# Mutations in a minibinder against a Microvirga macro domain-containing protein

The target was a macro domain-containing protein from Microvirga.

Target sequence, possibly one domain of the protein: MIREIRGNALQTEAMVIGHGTNCIGAMGKGFAEAIAETWPHVKREFKCLHSSVPTIRGTRPNTSVAPSLLGTVQFVGVTEVGLRRRLRPNLAAIANLFIQLEVGTDRRRVEYDAVRSSLTSSRDQMLAGIILDSRRPDEVIHPTSLALPRIGAGLSGGDWPTIRAIIDEVFRASPIDVTIYVQ

Starting minibinder sequence: MITVQQVLDEILRRSKINARVLYFASRPEGDRVVVIAILEDENGNQEYRTFSFAASELSRRRR

Predicted complex (target, then binder):
């Protein structure tokens, strides 16, 4: 089931929150900034992954791009306790969706094929099982619910109707419940 | 249905090293699945690998 609601994805009852990320290791603006502020270890894991794969020189000074990440997803486990548990009772993981190579507001940066591929991979991994800690490969979850903001449509300049159609295509025949949060 | 353990087993089989999988991701590419993986050997050395699978190449179970 796919639905849109007005609200903040950080207050979801879903088991996974997905958000759009880049291949330069930046997590400092938009919804990604809110993720990084709420779970600093998610930002650390995101940057660690960028450091672990081949990179090429970016178009801006001191920027390195990891093209192999484009169209993939990184799941990072989170444990909610105390007041955060009341806000996000079922949350188990953040999905970093690699939907663009570099950042910028000068033109569309989101790549629609990368949105499709990263969401397809998210669907398939949620069904096949997710390992949240590589040191504990026997501890597997099969999340059945995904929260998304309007990925790719904000700072990245994507056309929301196009991105919404991709979400519908990927999840239509899936048992995964998708909630899209519109502010 | 493919399980995460079937994917891990095939990654390790093709890597031909004694390692654990620190990270992997997959994406569809035509009728194949492209997998990237970061492996850590017994000495703590990390290796980046890329594989291409047909869905039929993945093991259904591990014993």
């Amino acid at each position: 089931m796919i639905r849109e609601i007005r609200g903040n994805a950080l207050q979801t009852e879903a088991m996974v929150i997905g958000h759009g990320t880049n291949c330069i290791g930046a997590m400092g603006k938009g919804f990604a900034e809110a993720i990084a502020e709420t779970w600093p270890h998610v930002k650390r894991e995101f940057k660690c992954l960028h450091s672990s794969v081949p990179t090429i020189r970016g178009t801006r000074p001191n920027t390195s791009v990891a093209p192999s990440l484009l169209g993939t997803v990184q799941f990072v486990g989170v444990t909610e306790v105390g007041l955060r548990r009341r806000l996000r009772p079922n949350l188990a993981a953040i999905a970093n969706l690699f939907i663009q190579l570099e950042v910028g507001t000068d033109r569309r940066r989101v790549e629609y094929d990368a949105v499709r591929s990263s969401l397809t991979s998210s669907r398939d991994q949620m069904l096949a099982g997710i390992i949240l800690d590589s040191r504990r490969p026997d501890e597997v979850i099969h999340p059945t619910s995904l929260a998304l903001p309007r990925i790719g449509a904000g700072l990245s300049g994507g056309d929301w109707p196009t991105i919404r159609a991709i979400i519908d295509e990927v999840f239509r025949a899936s048992p995964i419940d998708v909630t899209i949060y519109v502010q | 249905m493919i399980t995460v353990q079937q994917v891990l087993d095939e990654i390790l089989r093709r890597s031909k090293i004694n390692a654990r999988v620190l990270y992997f991701a997959s994406r569809p590419e035509g009728d194949r699945v492209v997998v990237i993986a970061i492996l850590e050997d017994e000495n703590g050395n990390q290796e980046y690998r890329t594989f291409s699978f047909a869905a039929s190449e993945l093991s259904r179970r591990r014993r």

All structures and binding outcomes were computed, and none was measured experimentally.

## Round 1. Tyr48 to Glu

Mutating binder Tyr48 to Glu, in strand 3, gave a design predicted to bind far worse than the starting baseline. Tyrosine had packed against target Val53 and Pro54 and hydrogen-bonded to target Ser68. The mutant could not be placed reliably on the target, but a charged carboxylate was probably a poor substitute for an aromatic ring on this nonpolar patch.

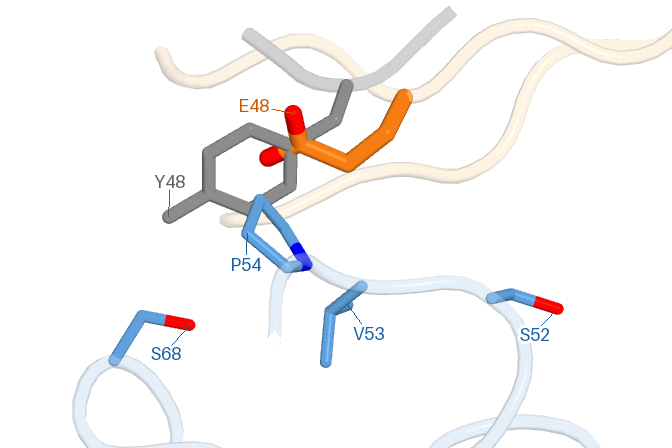
Binder Tyr48 (gray) to Glu (orange), with target Ser52, Val53, Pro54 and Ser68 in blue. Each close-up shows one of several predicted models, with close polar atoms joined by dashes; the text goes by what most predictions agree on, which may be fewer bonds.

## Round 2. Tyr48 to Trp

With binder Tyr48 changed to Trp, the design was predicted to bind worse. The indole kept the packing with target Val53 and Pro54 but lost the hydrogen bond to target Ser68, which binder Ile36 now contacted. The missing hydroxyl or the larger ring may have outweighed that gain.

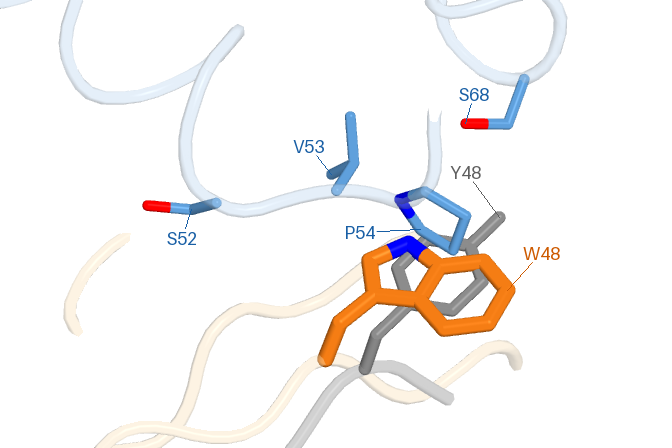
Binder Tyr48 to Trp, with target Ser52, Val53, Pro54 and Ser68.

## Round 3. Ser26 to Thr

The binder carrying Ser26 to Thr, in strand 1, was predicted to bind better and became the baseline. Threonine preserved the hydrogen bond from its backbone to target Ser121 and added one to target Gln125, a turn along the same helix. Its branched side chain suits strands and may have held the hydroxyl in position for this new bond.

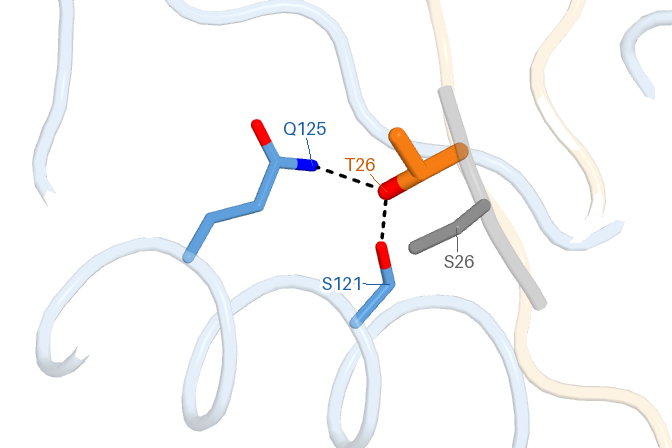
Binder Ser26 to Thr, with target Ser121 and Gln125.

## Round 4. Leu8 to Trp

Changing Leu8 to Trp in the binder's helix 1 worsened predicted binding. Leucine had rested against target Ile131, while tryptophan also reached target Ser134 and Pro137. The hydrogen bond from binder Arg20 to target Ser134 disappeared. The bulky ring perhaps disturbed its surroundings more than its extra packing could repay.

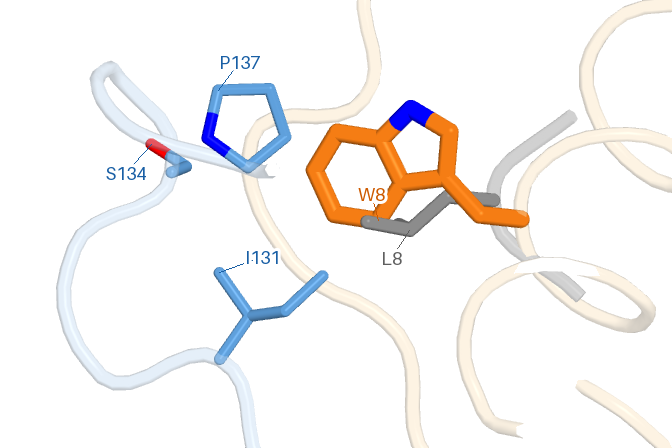
Binder Leu8 to Trp, with target Ile131, Ser134 and Pro137.

## Round 5. Leu22 to Lys

Binder Leu22 to Lys, in strand 1, left predicted binding about the same and was not kept. Both side chains only grazed target Ser134, which suggested that the position was peripheral enough to accept either a nonpolar or a charged residue.

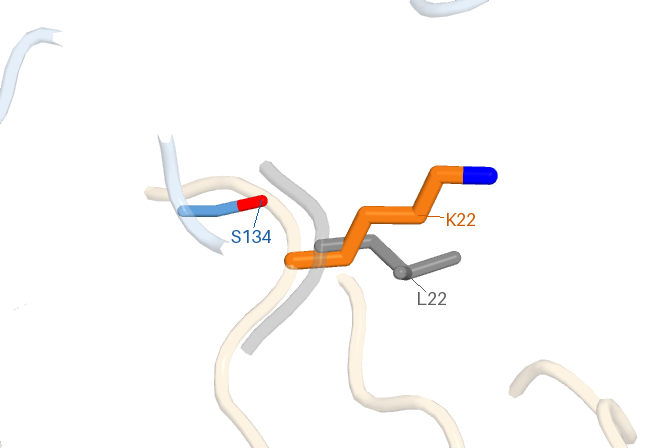
Binder Leu22 to Lys, with target Ser134.

## Round 6. Arg27 to Tyr

After mutation of Arg27 to Tyr in strand 1, the binder was predicted to bind far worse. Arginine had hydrogen-bonded to the backbone of target Ser68 and lain against target Gly71. No dependable bound arrangement emerged for the mutant. A rigid ring presumably could not reproduce the reach of arginine's long, flexible hydrogen-bond donor.

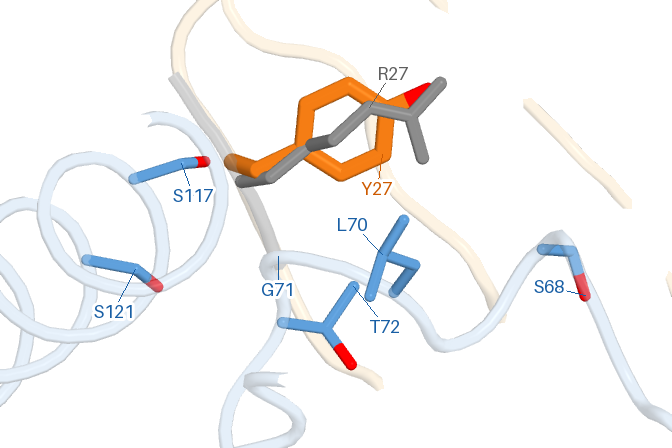
Binder Arg27 to Tyr, with target Ser68, Leu70, Gly71, Thr72, Ser117 and Ser121.

## Round 7. Thr3 to Tyr

Thr3 to Tyr, in the binder's N-terminal loop, made predicted binding far worse. Neither residue did more than brush target Ala128, and the contact changes lay elsewhere. Binder Val4 lost its backbone hydrogen bond with target Ala128 and its packing with target Val140, while target Ser134 exchanged its bond with binder Arg20 for one with the binder's Val21 backbone. Accommodating the ring may have shifted the start of helix 1.

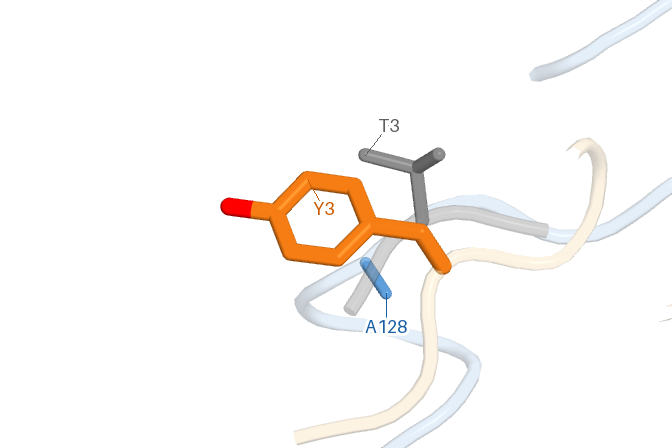
Binder Thr3 to Tyr, with target Ala128.

## Round 8. Ile36 to His

The design with Ile36 to His, in binder strand 2, was predicted to bind far worse. Isoleucine had made only marginal contact with target Ser68 and Thr72, whereas histidine packed against that serine and hydrogen-bonded to its backbone. These gains did not explain the outcome, although partly burying a polar ring could have been costly.

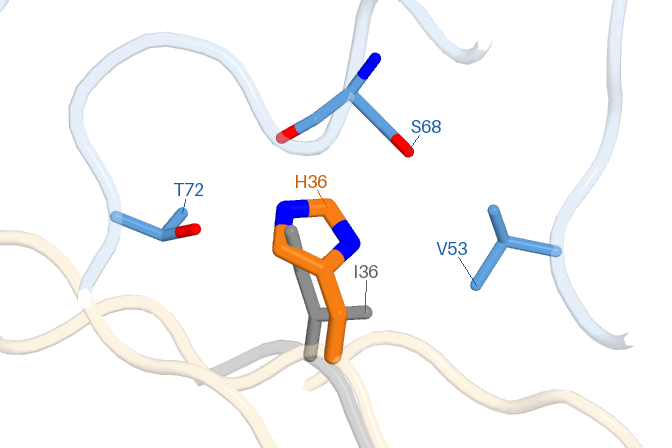
Binder Ile36 to His, with target Val53, Ser68 and Thr72.

## Round 9. Val4 to Phe

When binder Val4 was mutated to Phe in helix 1, predicted binding worsened. Valine had fitted against target Gly129, Ile131 and Val140, with a main-chain hydrogen bond to target Ala128. Of these, phenylalanine retained only Ile131, suggesting that it was too large for the site. Binder Arg20 also lost its bond to target Ser134. New contacts from binder Met1 to target Ala128 and between the backbones of binder Thr26 and target Val73 did not compensate.

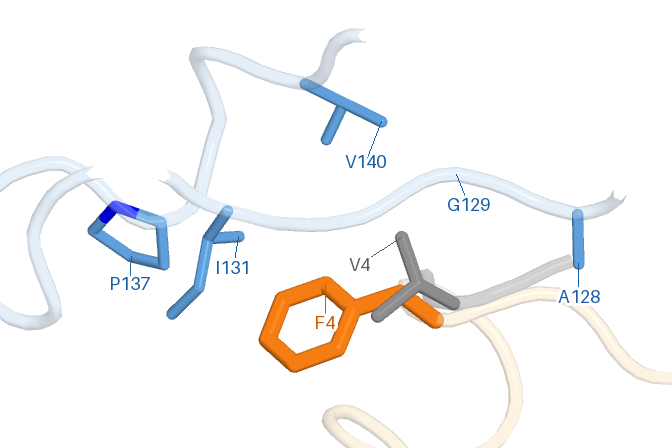
Binder Val4 to Phe, with target Ala128, Gly129, Ile131, Pro137 and Val140.

## Round 10. Arg27 to Thr

Binder Arg27 to Thr produced a design predicted to bind far worse. Arginine's bond to the target Ser68 backbone and its packing with target Gly71 gave way to glancing contacts with target Gly71, Thr72 and Ser117. Binder Gln5 also lost a hydrogen bond to the backbone of target Pro137. Although well suited to a strand, threonine was probably too short to do arginine's work.

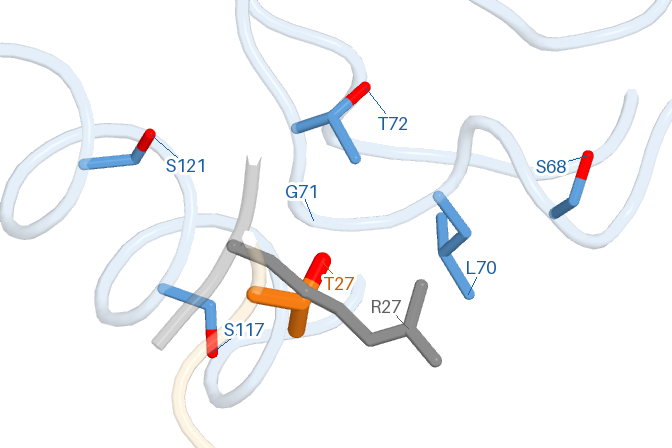
Binder Arg27 to Thr, with target Ser68, Leu70, Gly71, Thr72, Ser117 and Ser121.

## Round 11. Val21 to Leu

With Val21 to Leu in strand 1, the binder was predicted to bind about as well as the baseline, which was retained. Valine had scarcely met target Ser134, whereas leucine's backbone hydrogen-bonded to it. Binder Met1 and Thr3 gained packing with target Ala128, as did binder Ala25 with target Gln74. The bonds from binder Val4 to target Ala128 and from binder Arg20 to target Ser134 were lost, so the changes apparently balanced.

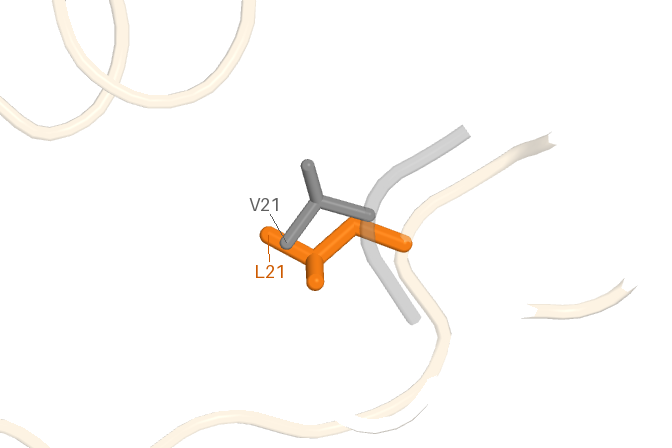
Binder Val21 to Leu, with no target residue near enough to be drawn.

## Round 12. Gln46 to Glu

Binder Gln46 to Glu, in strand 3, improved predicted binding and was carried forward alongside Thr26. Glutamine had only skimmed target Ser52, but glutamate hydrogen-bonded to it, plausibly because a carboxylate is a strong acceptor for a hydroxyl. Binder Met1, Gln5 and Ala25 gained packing with target Ala128, Val140 and Gln74, respectively, which may also have helped. Binder Val4 and Gln5 lost their bonds to the target backbone at Ala128 and Pro137.

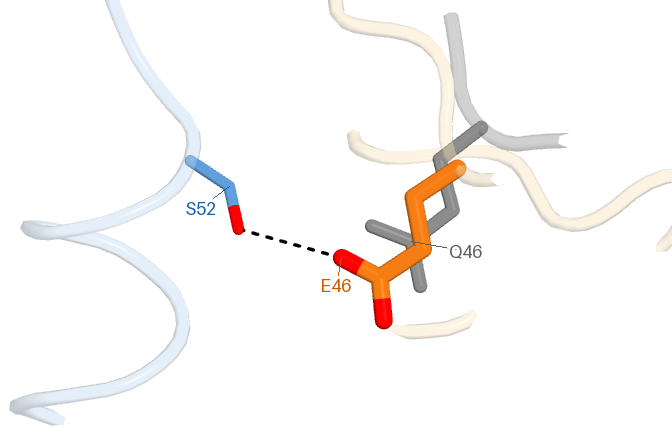
Binder Gln46 to Glu, with target Ser52.

## Round 13. Ile2 to Gln

Mutation of Ile2 to Gln in the binder's N-terminal loop gave a design predicted to bind better, and it became the baseline. Both residues lay at the fringe of target Ala128, so direct contacts offered no explanation. However, binder Thr3 now packed against target Gly129, Ile130 and Ile131, while binder Val4 left target Gly129, Ile131 and Val140. A polar residue at position 2 may have favored this repositioning.

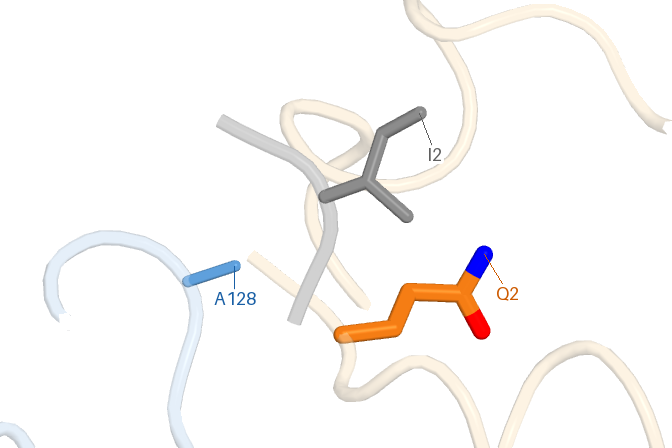
Binder Ile2 to Gln, with target Ala128 and the previous binder superimposed on the new pose.

## Round 14. Val4 to Gln

The binder with Val4 to Gln was predicted to bind worse. In this baseline, valine packed against target Gln125. Glutamine hydrogen-bonded to that residue and to the target Ile131 backbone, paired its own backbone with target Gly129, and contacted target Ile130 and Ile131. Binder Met1, Gln5 and Leu8 also gained packing, but binder Thr3 lost its contacts with target residues 129 to 131. Displacing that threonine, or placing an amide against nonpolar side chains, may have outweighed the gains.

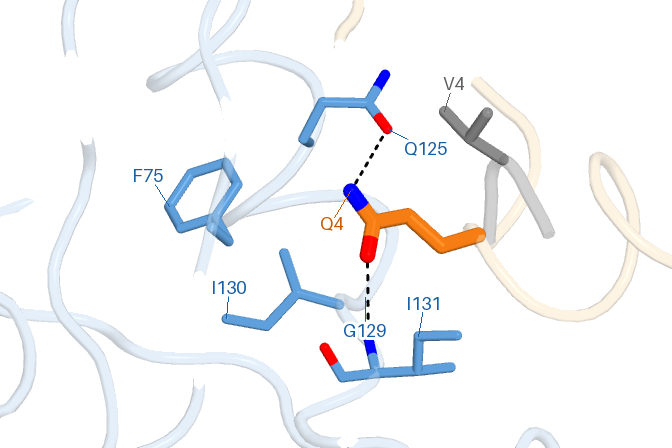
Binder Val4 to Gln, with target Phe75, Gln125, Gly129, Ile130 and Ile131.

## Round 15. Arg27 to Tyr

Binder Arg27 to Tyr, repeated on the updated baseline, again made predicted binding far worse. Tyrosine kept arginine's packing with target Thr72 but lost both the contact with target Gly71 and the bond to the target Ser68 backbone. As with threonine, the loss of these interactions was a likely cause.

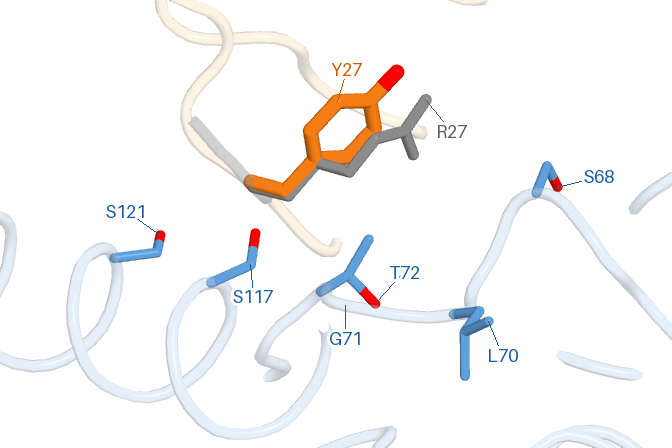
Binder Arg27 to Tyr, with target Ser68, Leu70, Gly71, Thr72, Ser117 and Ser121.

## Final design and target preferences

The best design came from round 13 and combined Ile2 to Gln, Ser26 to Thr and Gln46 to Glu. It was predicted to bind far better than the starting design, with a confidently modelled interface.

Final minibinder sequence: MQTVQQVLDEILRRSKINARVLYFATRPEGDRVVVIAILEDENGNEEYRTFSFAASELSRRRR

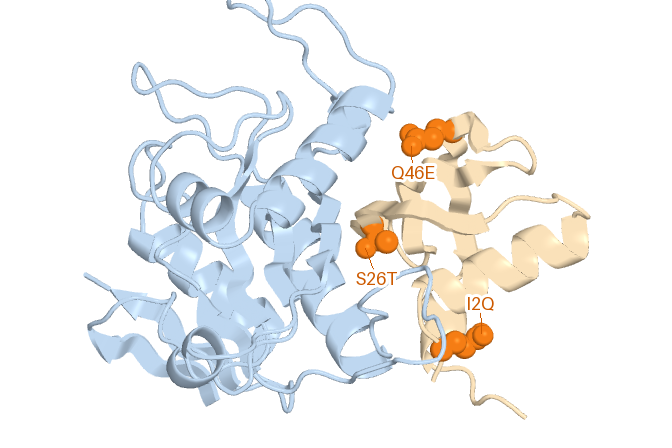
The final complex, with the target in pale blue, the binder in pale orange and side chains that differ from the start as orange spheres.

Binder strand 1 carried much of the modelled interface. Its Tyr23 packed against target Cys48 and Leu49, its Ala25 against target Thr72 and Gln74, and its Pro28 against target Ser117 and Thr120, although none of these was varied. The predictions favored a small, branched, hydroxyl-bearing residue at binder position 26, bonding to target Ser121 and Gln125, and arginine's long donor side chain at position 27, reaching the target Ser68 backbone.

Elsewhere in the binder, they favored tyrosine at position 48 over target Val53 and Pro54, and glutamate at 46, although its bond to target Ser52 was not evident in the final model. At the binder's N-terminus, they preferred polar Gln2 followed by compact Thr3 and Val4, with the threonine against target residues 129 to 131 and Val140.

The predictions argued against large aromatic residues at binder positions 3, 4 and 8, glutamine at 4, tyrosine or threonine at 27, histidine at 36, and glutamate or tryptophan at 48. Several of these mutations added contacts, so a gain in contacts alone was an unreliable guide to better predicted binding.